# A minibinder against the strand and helix face of an EVE domain

A tyrosine, able to offer both an aromatic surface and a hydrogen bond, lay in the binding site of the target, an EVE domain-containing protein from a Candidatus Bathyarchaeota archaeon. It belonged to a largely nonpolar patch of strands beside a helix rich in acidic residues. Nothing was tested at the bench: all structures and effects on binding described here were computed.

Target sequence: MLINETPGYILRISHDDWVQQIFELNKYYSGILRHWRIGTPILLAKKTEVGDSFLGYGITDKVEMLWEMTPEEEHYCKENSWRCAITFKPLIRFQKPLPIKETFLVSDKRKGSFLHGAMLTEDQVDTILEQAEAQET

Starting binder, 72 residues: VRAPSSRGEREEAAALRIIALVARLTDEAIESGSLTLRVFRFLRKQRRPARRGEPILSEEEVVRRFRALVAQ

Modelled complex:
């Protein structure tokens, strides 16, 4: 790993109900307990009518464990088997979902749920963002 | 006393200033509701070493181009 390279990750959104919450709160509740570094690029993916797609992109700003949450938020997380909350600054929703099959990931062996938590190099993140921007024109 | 590597120190200081500038412009774009994917990609590029074919921009030029992108 290069000293100045920041790996990014894919996090999947499992239900339609969470999409609006995530982009309204700039917050993702994660079932993966990982040591998320601040400043980590995250691509948010979800199955859509046009296939499995990237919906947006964010940079981690804060990570809260269950004991760092309010009691109400902690209860909410426990009901959904979530272990932490990732707050983004910024979080950007793409104007159009980017079908993953249209990216270089079409040939990736990690499919569906195996993409959840998958690592991306900085160049891979840049390529995906460039493609997402191009489809918005 | 201090090492003679003033070029390396100036380059590091310039990089830190660009990182701080990008943070301020990102905050500004968020506050104004103008943080589009295009604006974000431009700012992200400034935080990393320029790739082949990418210009190296002064702080002044970064601000100018940011303003132009936001105005679109």
């Amino acid at each position: 790993m290069l000293i100045n390279e920041t790996p990014g990750y894919i996090l999947r959104i499992s239900h339609d109900d969470w999409v609006q919450q995530i982009f309204e709160l700039n917050k993702y509740y994660s079932g993966i307990l990982r040591h998320w570094r601040i400043g980590t690029p995250i691509l948010l993916a979800k199955k859509t009518e046009v296939g499995d797609s990237f919906l947006g992109y964010g940079i981690t700003d804060k990570v809260e464990m269950l004991w760092e949450m309010t009691p109400e938020e902690e209860h909410y997380c426990k009901e959904n088997s979530w272990r932490c909350a990732i707050t983004f600054k910024p979080l950007i929703r793409f104007q159009k979902p980017l079908p993953i099959k249209e990216t270089f990931l079409v040939s990736d062996k990690r499919k569906g749920s195996f993409l959840h938590g998958a690592m991306l190099t900085e160049d891979q993140v840049d390529t995906i963002l460039e493609q997402a921007e191009a489809q918005e024109t | 006393v201090r090492a003679p590597s003033s070029r390396g120190e100036r380059e590091e200081a310039a990089a830190l200033r660009i990182i701080a500038l990008v943070a301020r412009l990102t905050d500004e774009a968020i506050e104004s509701g103008s943080l589009t994917l295009r604006v974000f990609r431009f700012l992200r590029k400034q935080r990393r070493p320029a790739r082949r074919g990418e210009p190296i921009l002064s702080e002044e030029e970064v601000v100018r181009r940011f303003r132009a992108l936001v105005a679109q």

The binder's first helix placed Thr26, Asp27 and Ile30 at the target's Lys89 and Pro90, and a loop laid Leu35 against target Pro90 and Ile92. Its second helix brought Leu37 and Phe40 to the nonpolar surface, while Arg38, Arg41, Arg44 and Arg51 paired with carboxylates on the target helix. Each candidate was made by mutating the baseline, the best binder so far.

## The nonpolar patch and the acidic helix

The first candidate, Leu37→Lys, was predicted to be severely damaging. The leucine had rested against Phe94, Ala132 and Glu133 of the target, and with lysine no reliable complex could be modelled. The cost of placing a charge against nonpolar groups probably outweighed any attraction to the glutamate.

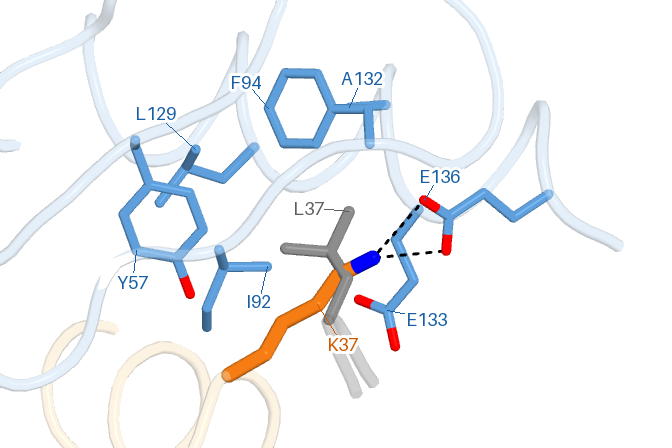
Leu37→Lys, with the old side chain in gray, the new one in orange, and target residues including Phe94, Ala132 and Glu133 in blue. Only one of the repeated predictions is pictured each time, with dashes for its possible hydrogen bonds; the text counts only contacts that most of the models share.

Combining Asp27→Glu, Arg38→Tyr and Arg44→His was also predicted to be highly damaging. The original residues had formed salt bridges to target Lys89, Glu133 and Asp126, respectively, and Arg44 had hydrogen-bonded to target Tyr57. This candidate had no well-defined binding mode. Trading long cations for largely neutral rings was a plausible cause, although the mutations were not separated.

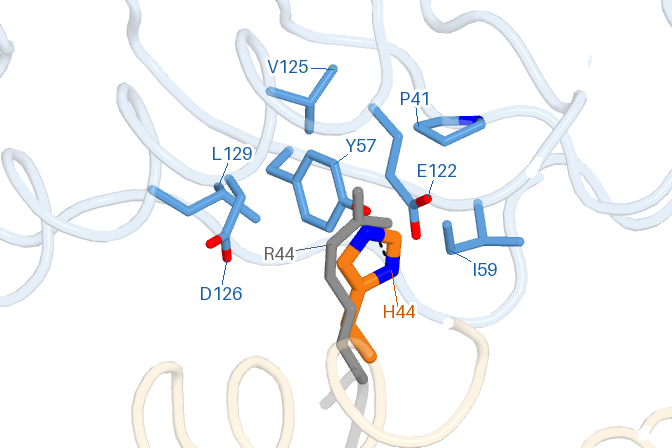
Arg44→His near target Tyr57, Glu122 and Asp126.

For Leu37→Tyr with Arg41→Gly and Arg44→Lys, the predicted effect was strongly damaging, and the binder's placement became uncertain. Arg41 had stretched across target Leu129, Glu130 and Glu133, pairing with the last, and glycine had no side chain to cover that surface. Tyrosine may also have crowded the leucine's site, and lysine may have reproduced the bonds of Arg44 poorly.

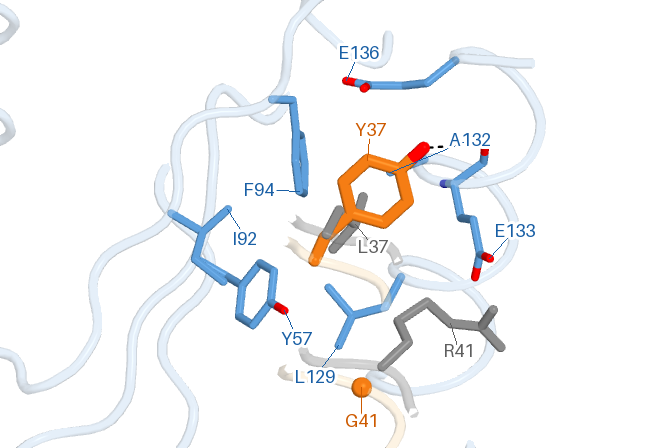
Leu37→Tyr and Arg41→Gly, with target Phe94, Leu129, Ala132 and Glu133.

Thr26→Gln with Arg51→Leu was predicted to be advantageous. Glutamine lay against target Pro90, as threonine had. Farther along the second helix, position 51 exchanged its salt bridges to target Asp123 and Asp126 for a nonpolar contact with target Ile3. Meanwhile binder Arg44 gained a salt bridge to target Glu122, and binder Arg52 to target Glu5. The new contacts may have more than repaid the lost ones, but neither mutation could be credited alone. Both entered the baseline.

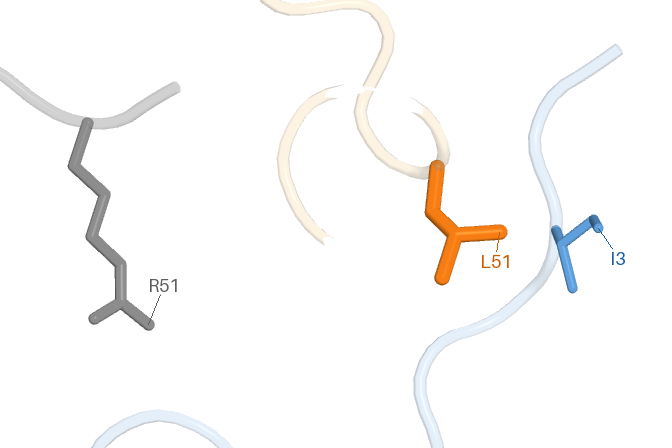
Arg51→Leu beside target Ile3, with the old binder superposed on the new pose.

On its own, Arg41→Lys was predicted to be damaging. Lysine still touched target Leu129, Glu130 and Glu133, kept the salt bridge to Glu133 and added another to Glu130. Binder Lys45 also paired with that Glu130, and binder Phe40 made contact with target Ile59. These contacts did not explain the result, a reminder that extra ion pairs need not improve a design.

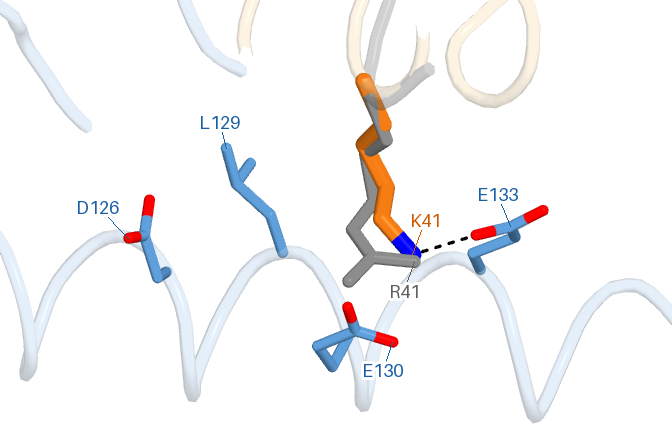
Arg41→Lys opposite target Leu129, Glu130 and Glu133.

## The edges of the interface

A candidate carrying Asp27→Glu and Gln46→Asn was predicted to be tolerated, with no clear gain or loss. The longer acid preserved the salt bridge to target Lys89, and neither amide at position 46 had a lasting partner on the target. Binder Arg52 moved from target Glu5 to Glu122 and Asp126, apparently an even exchange. The baseline was kept.

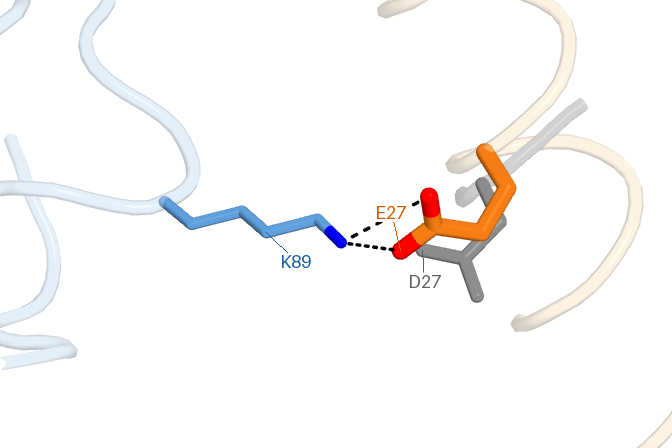
Asp27→Glu beside target Lys89.

Paired instead with Leu51→Gly, Asp27→Glu was again predicted to be neutral, and neither was adopted. The bridge to target Lys89 survived, but position 51 lost its contact with target Ile3, and binder Arg52 let go of target Glu5. Contacts with the target's amino terminus thus seemed dispensable, which cautioned against attributing the earlier gain to leucine packing.

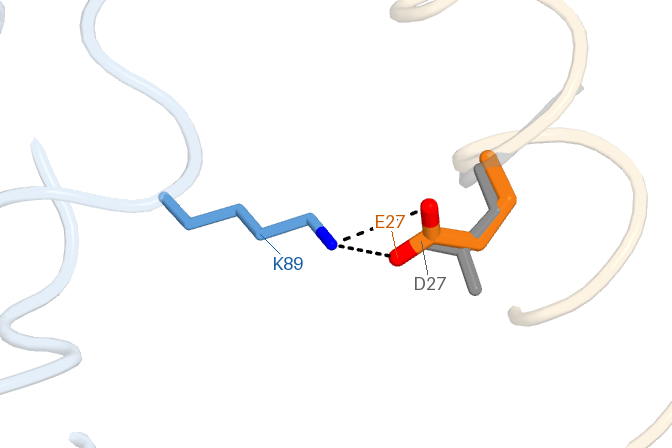
Asp27→Glu in this candidate, with target Lys89.

Glu12→Phe and Arg52→Lys together were predicted to be tolerated, leaving the baseline unchanged. Position 12, in the first helix, made no persistent contact with the target as either residue. Lysine at 52 did not maintain the arginine's salt bridge to target Glu5, further evidence that this pairing contributed little.

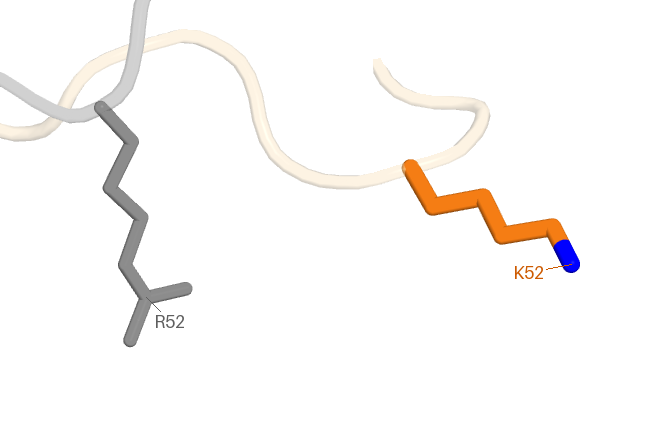
Arg52→Lys, with the old binder superposed on the new pose and no target residue near enough to draw.

## The binder's loop and second helix

The combination of Leu35→Arg, Leu37→Val and Arg41→Lys was predicted to be severely damaging. Leu35 had covered target Pro90 and Ile92, and Leu37 had reached target Phe94 and Ala132; without them no convincing complex emerged. A charge on the nonpolar strands and a shorter side chain at 37 may both have compounded the lysine mutation, which had been unfavorable alone.

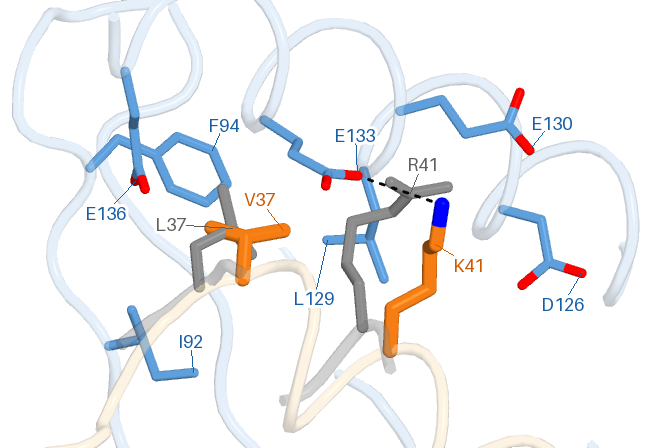
Leu37→Val and Arg41→Lys, with target Phe94, Leu129, Glu130 and Glu133.

A damaging effect was predicted for Arg48→Leu. In the baseline, this second-helix arginine had lain against target Glu122 and formed salt bridges with Glu122, Asp123 and Asp126. Leucine retained the packing but could not pair with the acids, and binder Arg44 lost its hydrogen bond to target Tyr57. This cluster of carboxylates appeared to call for positive charge as well as bulk.

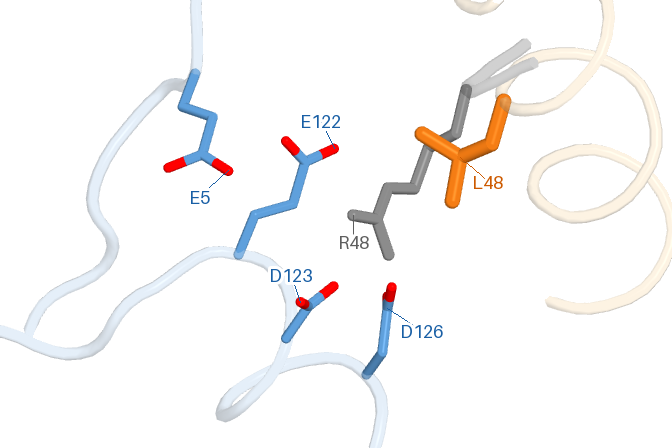
Arg48→Leu among target Glu5, Glu122, Asp123 and Asp126.

Gln26→Met, Arg38→Phe and Arg48→Asn were jointly predicted to be very damaging. The replaced residues had met target Pro90, Glu133 and the acidic cluster around Asp123, respectively, and the candidate could not be positioned with confidence. Removing positive charge opposite both ends of the target helix offered a likely explanation, while the part played by methionine remained unknown.

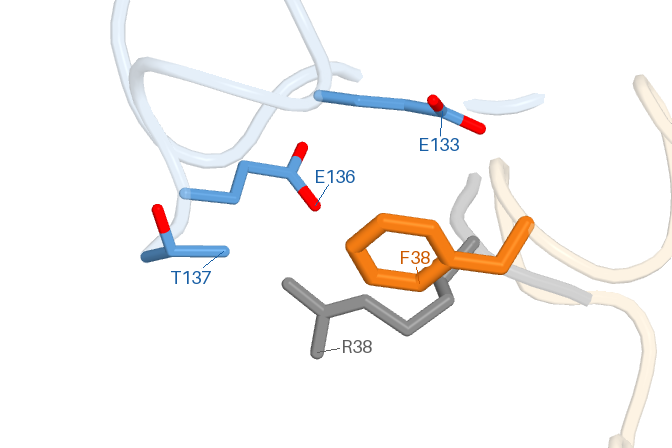
Arg38→Phe near target Glu133, Glu136 and Thr137.

When Leu37→Gln accompanied Arg44→Lys, the prediction was again strongly damaging, with no dependable bound structure. Glutamine brought a polar amide to the position facing target Phe94 and Ala132. Lysine kept the charge at 44 but lacked the broad guanidinium group of the arginine, which had engaged target Tyr57, Glu122 and Asp126. Either change could have been responsible.

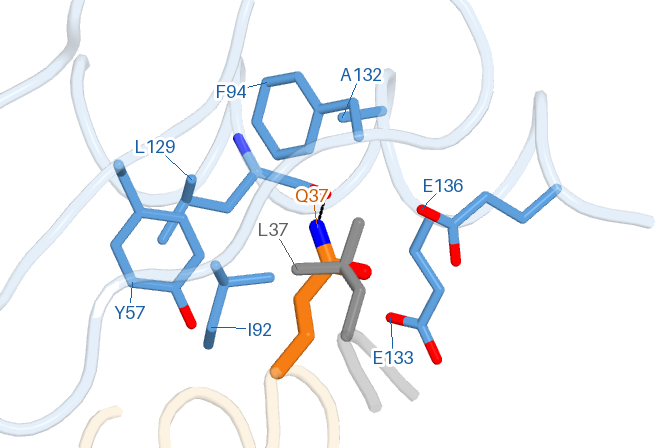
Leu37→Gln, with target Phe94, Ala132 and Glu133.

The single mutation Leu35→Tyr was predicted to be highly damaging. The loop leucine had fitted against target Pro90 and Ile92, whereas the tyrosine variant had no clear place on the target. A larger, rigid ring with a polar tip presumably matched this surface less well than a branched aliphatic side chain did.

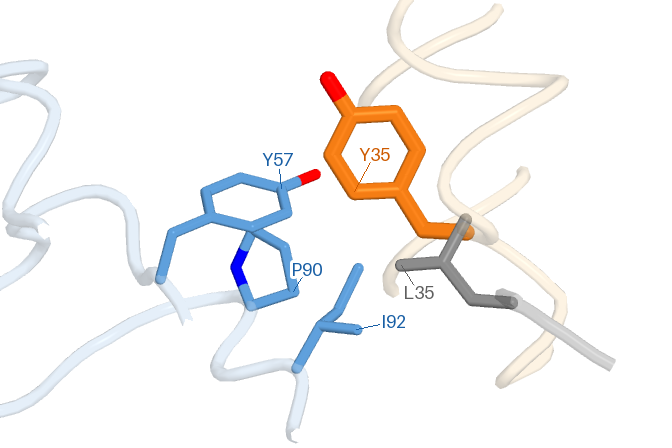
Leu35→Tyr beside target Tyr57, Pro90 and Ile92.

A candidate with Leu37→Val, Leu51→Ile and Arg52→Glu was likewise predicted to be severely damaging, and its binding geometry was unresolved. The contacts of positions 51 and 52 with target Ile3 and Glu5 had been lost before without penalty, which cast suspicion on valine, shorter than leucine and less suited to a helix. However, glutamate at 52 could also have been repelled by the target's nearby acids.

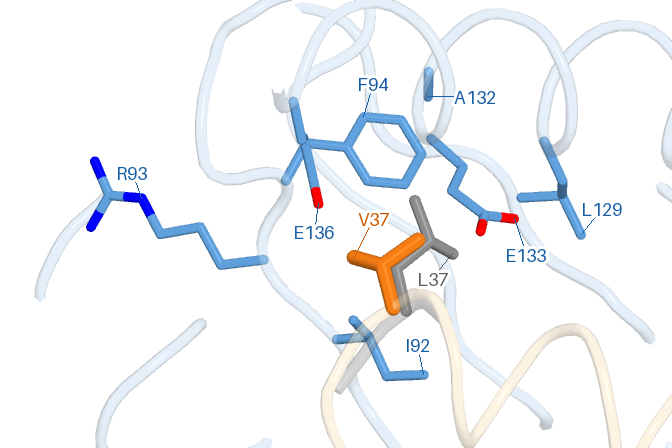
Leu37→Val superposed on the earlier design's pose, with target Ile92, Phe94, Ala132 and Glu133.

Thr36→Ser, Arg41→Ile and Gln46→Asn were together predicted to be advantageous. Loop position 36 only grazed target Ile92 before and after, and position 46 still had no stable contact. Isoleucine gave up the salt bridge to target Glu133 but continued to cover Leu129, Glu130 and Glu133. Binder Phe40 gained contacts with target Ile59 and Leu129, and binder Lys45 paired with target Glu130. Isoleucine may have extended the nonpolar seam around Leu129, although its effect was not isolated. All three mutations joined the baseline.

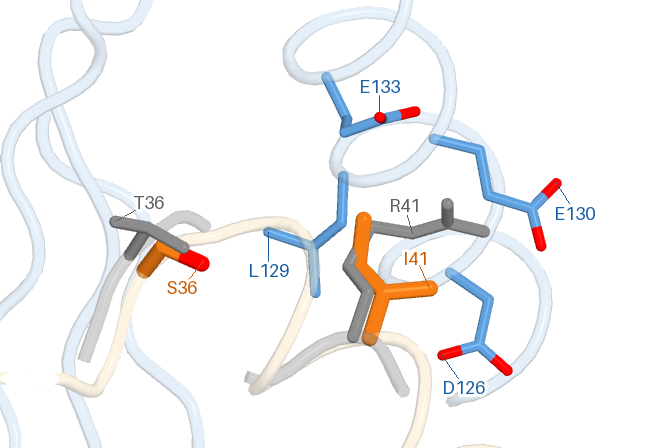
Arg41→Ile and Thr36→Ser, with target Asp126, Leu129, Glu130 and Glu133.

Pro49→Arg was predicted to be advantageous and was carried forward. Neither residue held a steady contact with the target, so direct interactions did not account for the gain. Proline lacks the backbone hydrogen bond donor used in a helix, and its removal may have steadied the segment bearing binder Arg48. Added positive charge may also have attracted the acidic target surface from a distance.

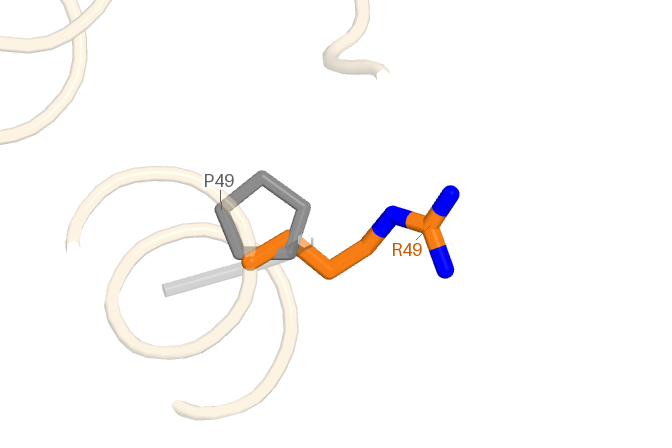
Pro49→Arg, with no target residue near enough to draw.

## The interface as a whole

The best design carried Thr26→Gln, Thr36→Ser, Arg41→Ile, Gln46→Asn, Pro49→Arg and Arg51→Leu. It was predicted to be far better than the starting binder, and its interface was modelled with confidence.

Final binder: VRAPSSRGEREEAAALRIIALVARLQDEAIESGSLSLRVFIFLRKNRRRALRGEPILSEEEVVRRFRALVAQ

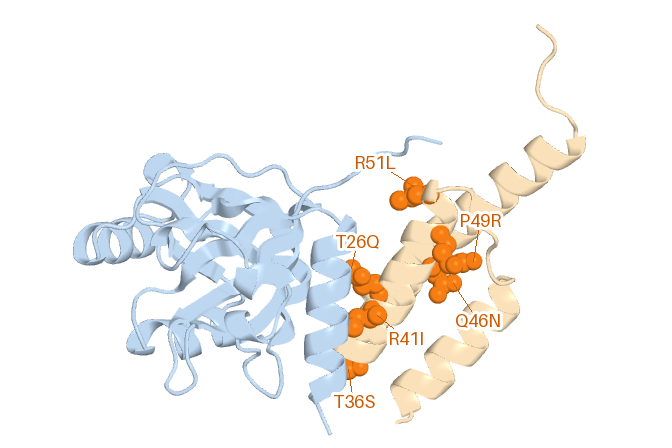
The final complex, with the target in pale blue, the binder in pale orange and side chains that differ from the start as orange spheres.

The predictions favored a closely fitted nonpolar center: binder Leu35 on target Pro90 and Ile92, and binder Leu37 against target Phe94, Ala132 and Glu133. Every candidate that replaced either leucine fared much worse, although only tyrosine at 35 and lysine at 37 were tried alone. Binder Phe40 spanned target Tyr57, Ile59, Pro90, Ile92 and Leu129, and binder Ile30 covered target Lys89 and Pro90, but neither was varied. At binder position 41 a salt bridge was not required: the best design had isoleucine there, while lysine was inferior to arginine.

Along the target's acidic helix, the predictions favored long cationic side chains. In the final complex, binder Arg38 paired with target Glu133, and binder Lys45 with target Glu130. Binder Arg44 and Arg48 engaged the acids around target Glu122 and Asp126, with Arg44 now hydrogen-bonded to the backbone of Glu122. The evidence was most direct for Arg48, and next to it arginine was preferred to proline. Binder positions 12, 27, 46, 51 and 52 allowed some latitude. The changes to avoid, by these predictions, were charged, polar or differently shaped residues in place of the central leucines, and removal of the arginines at 38, 44 and 48.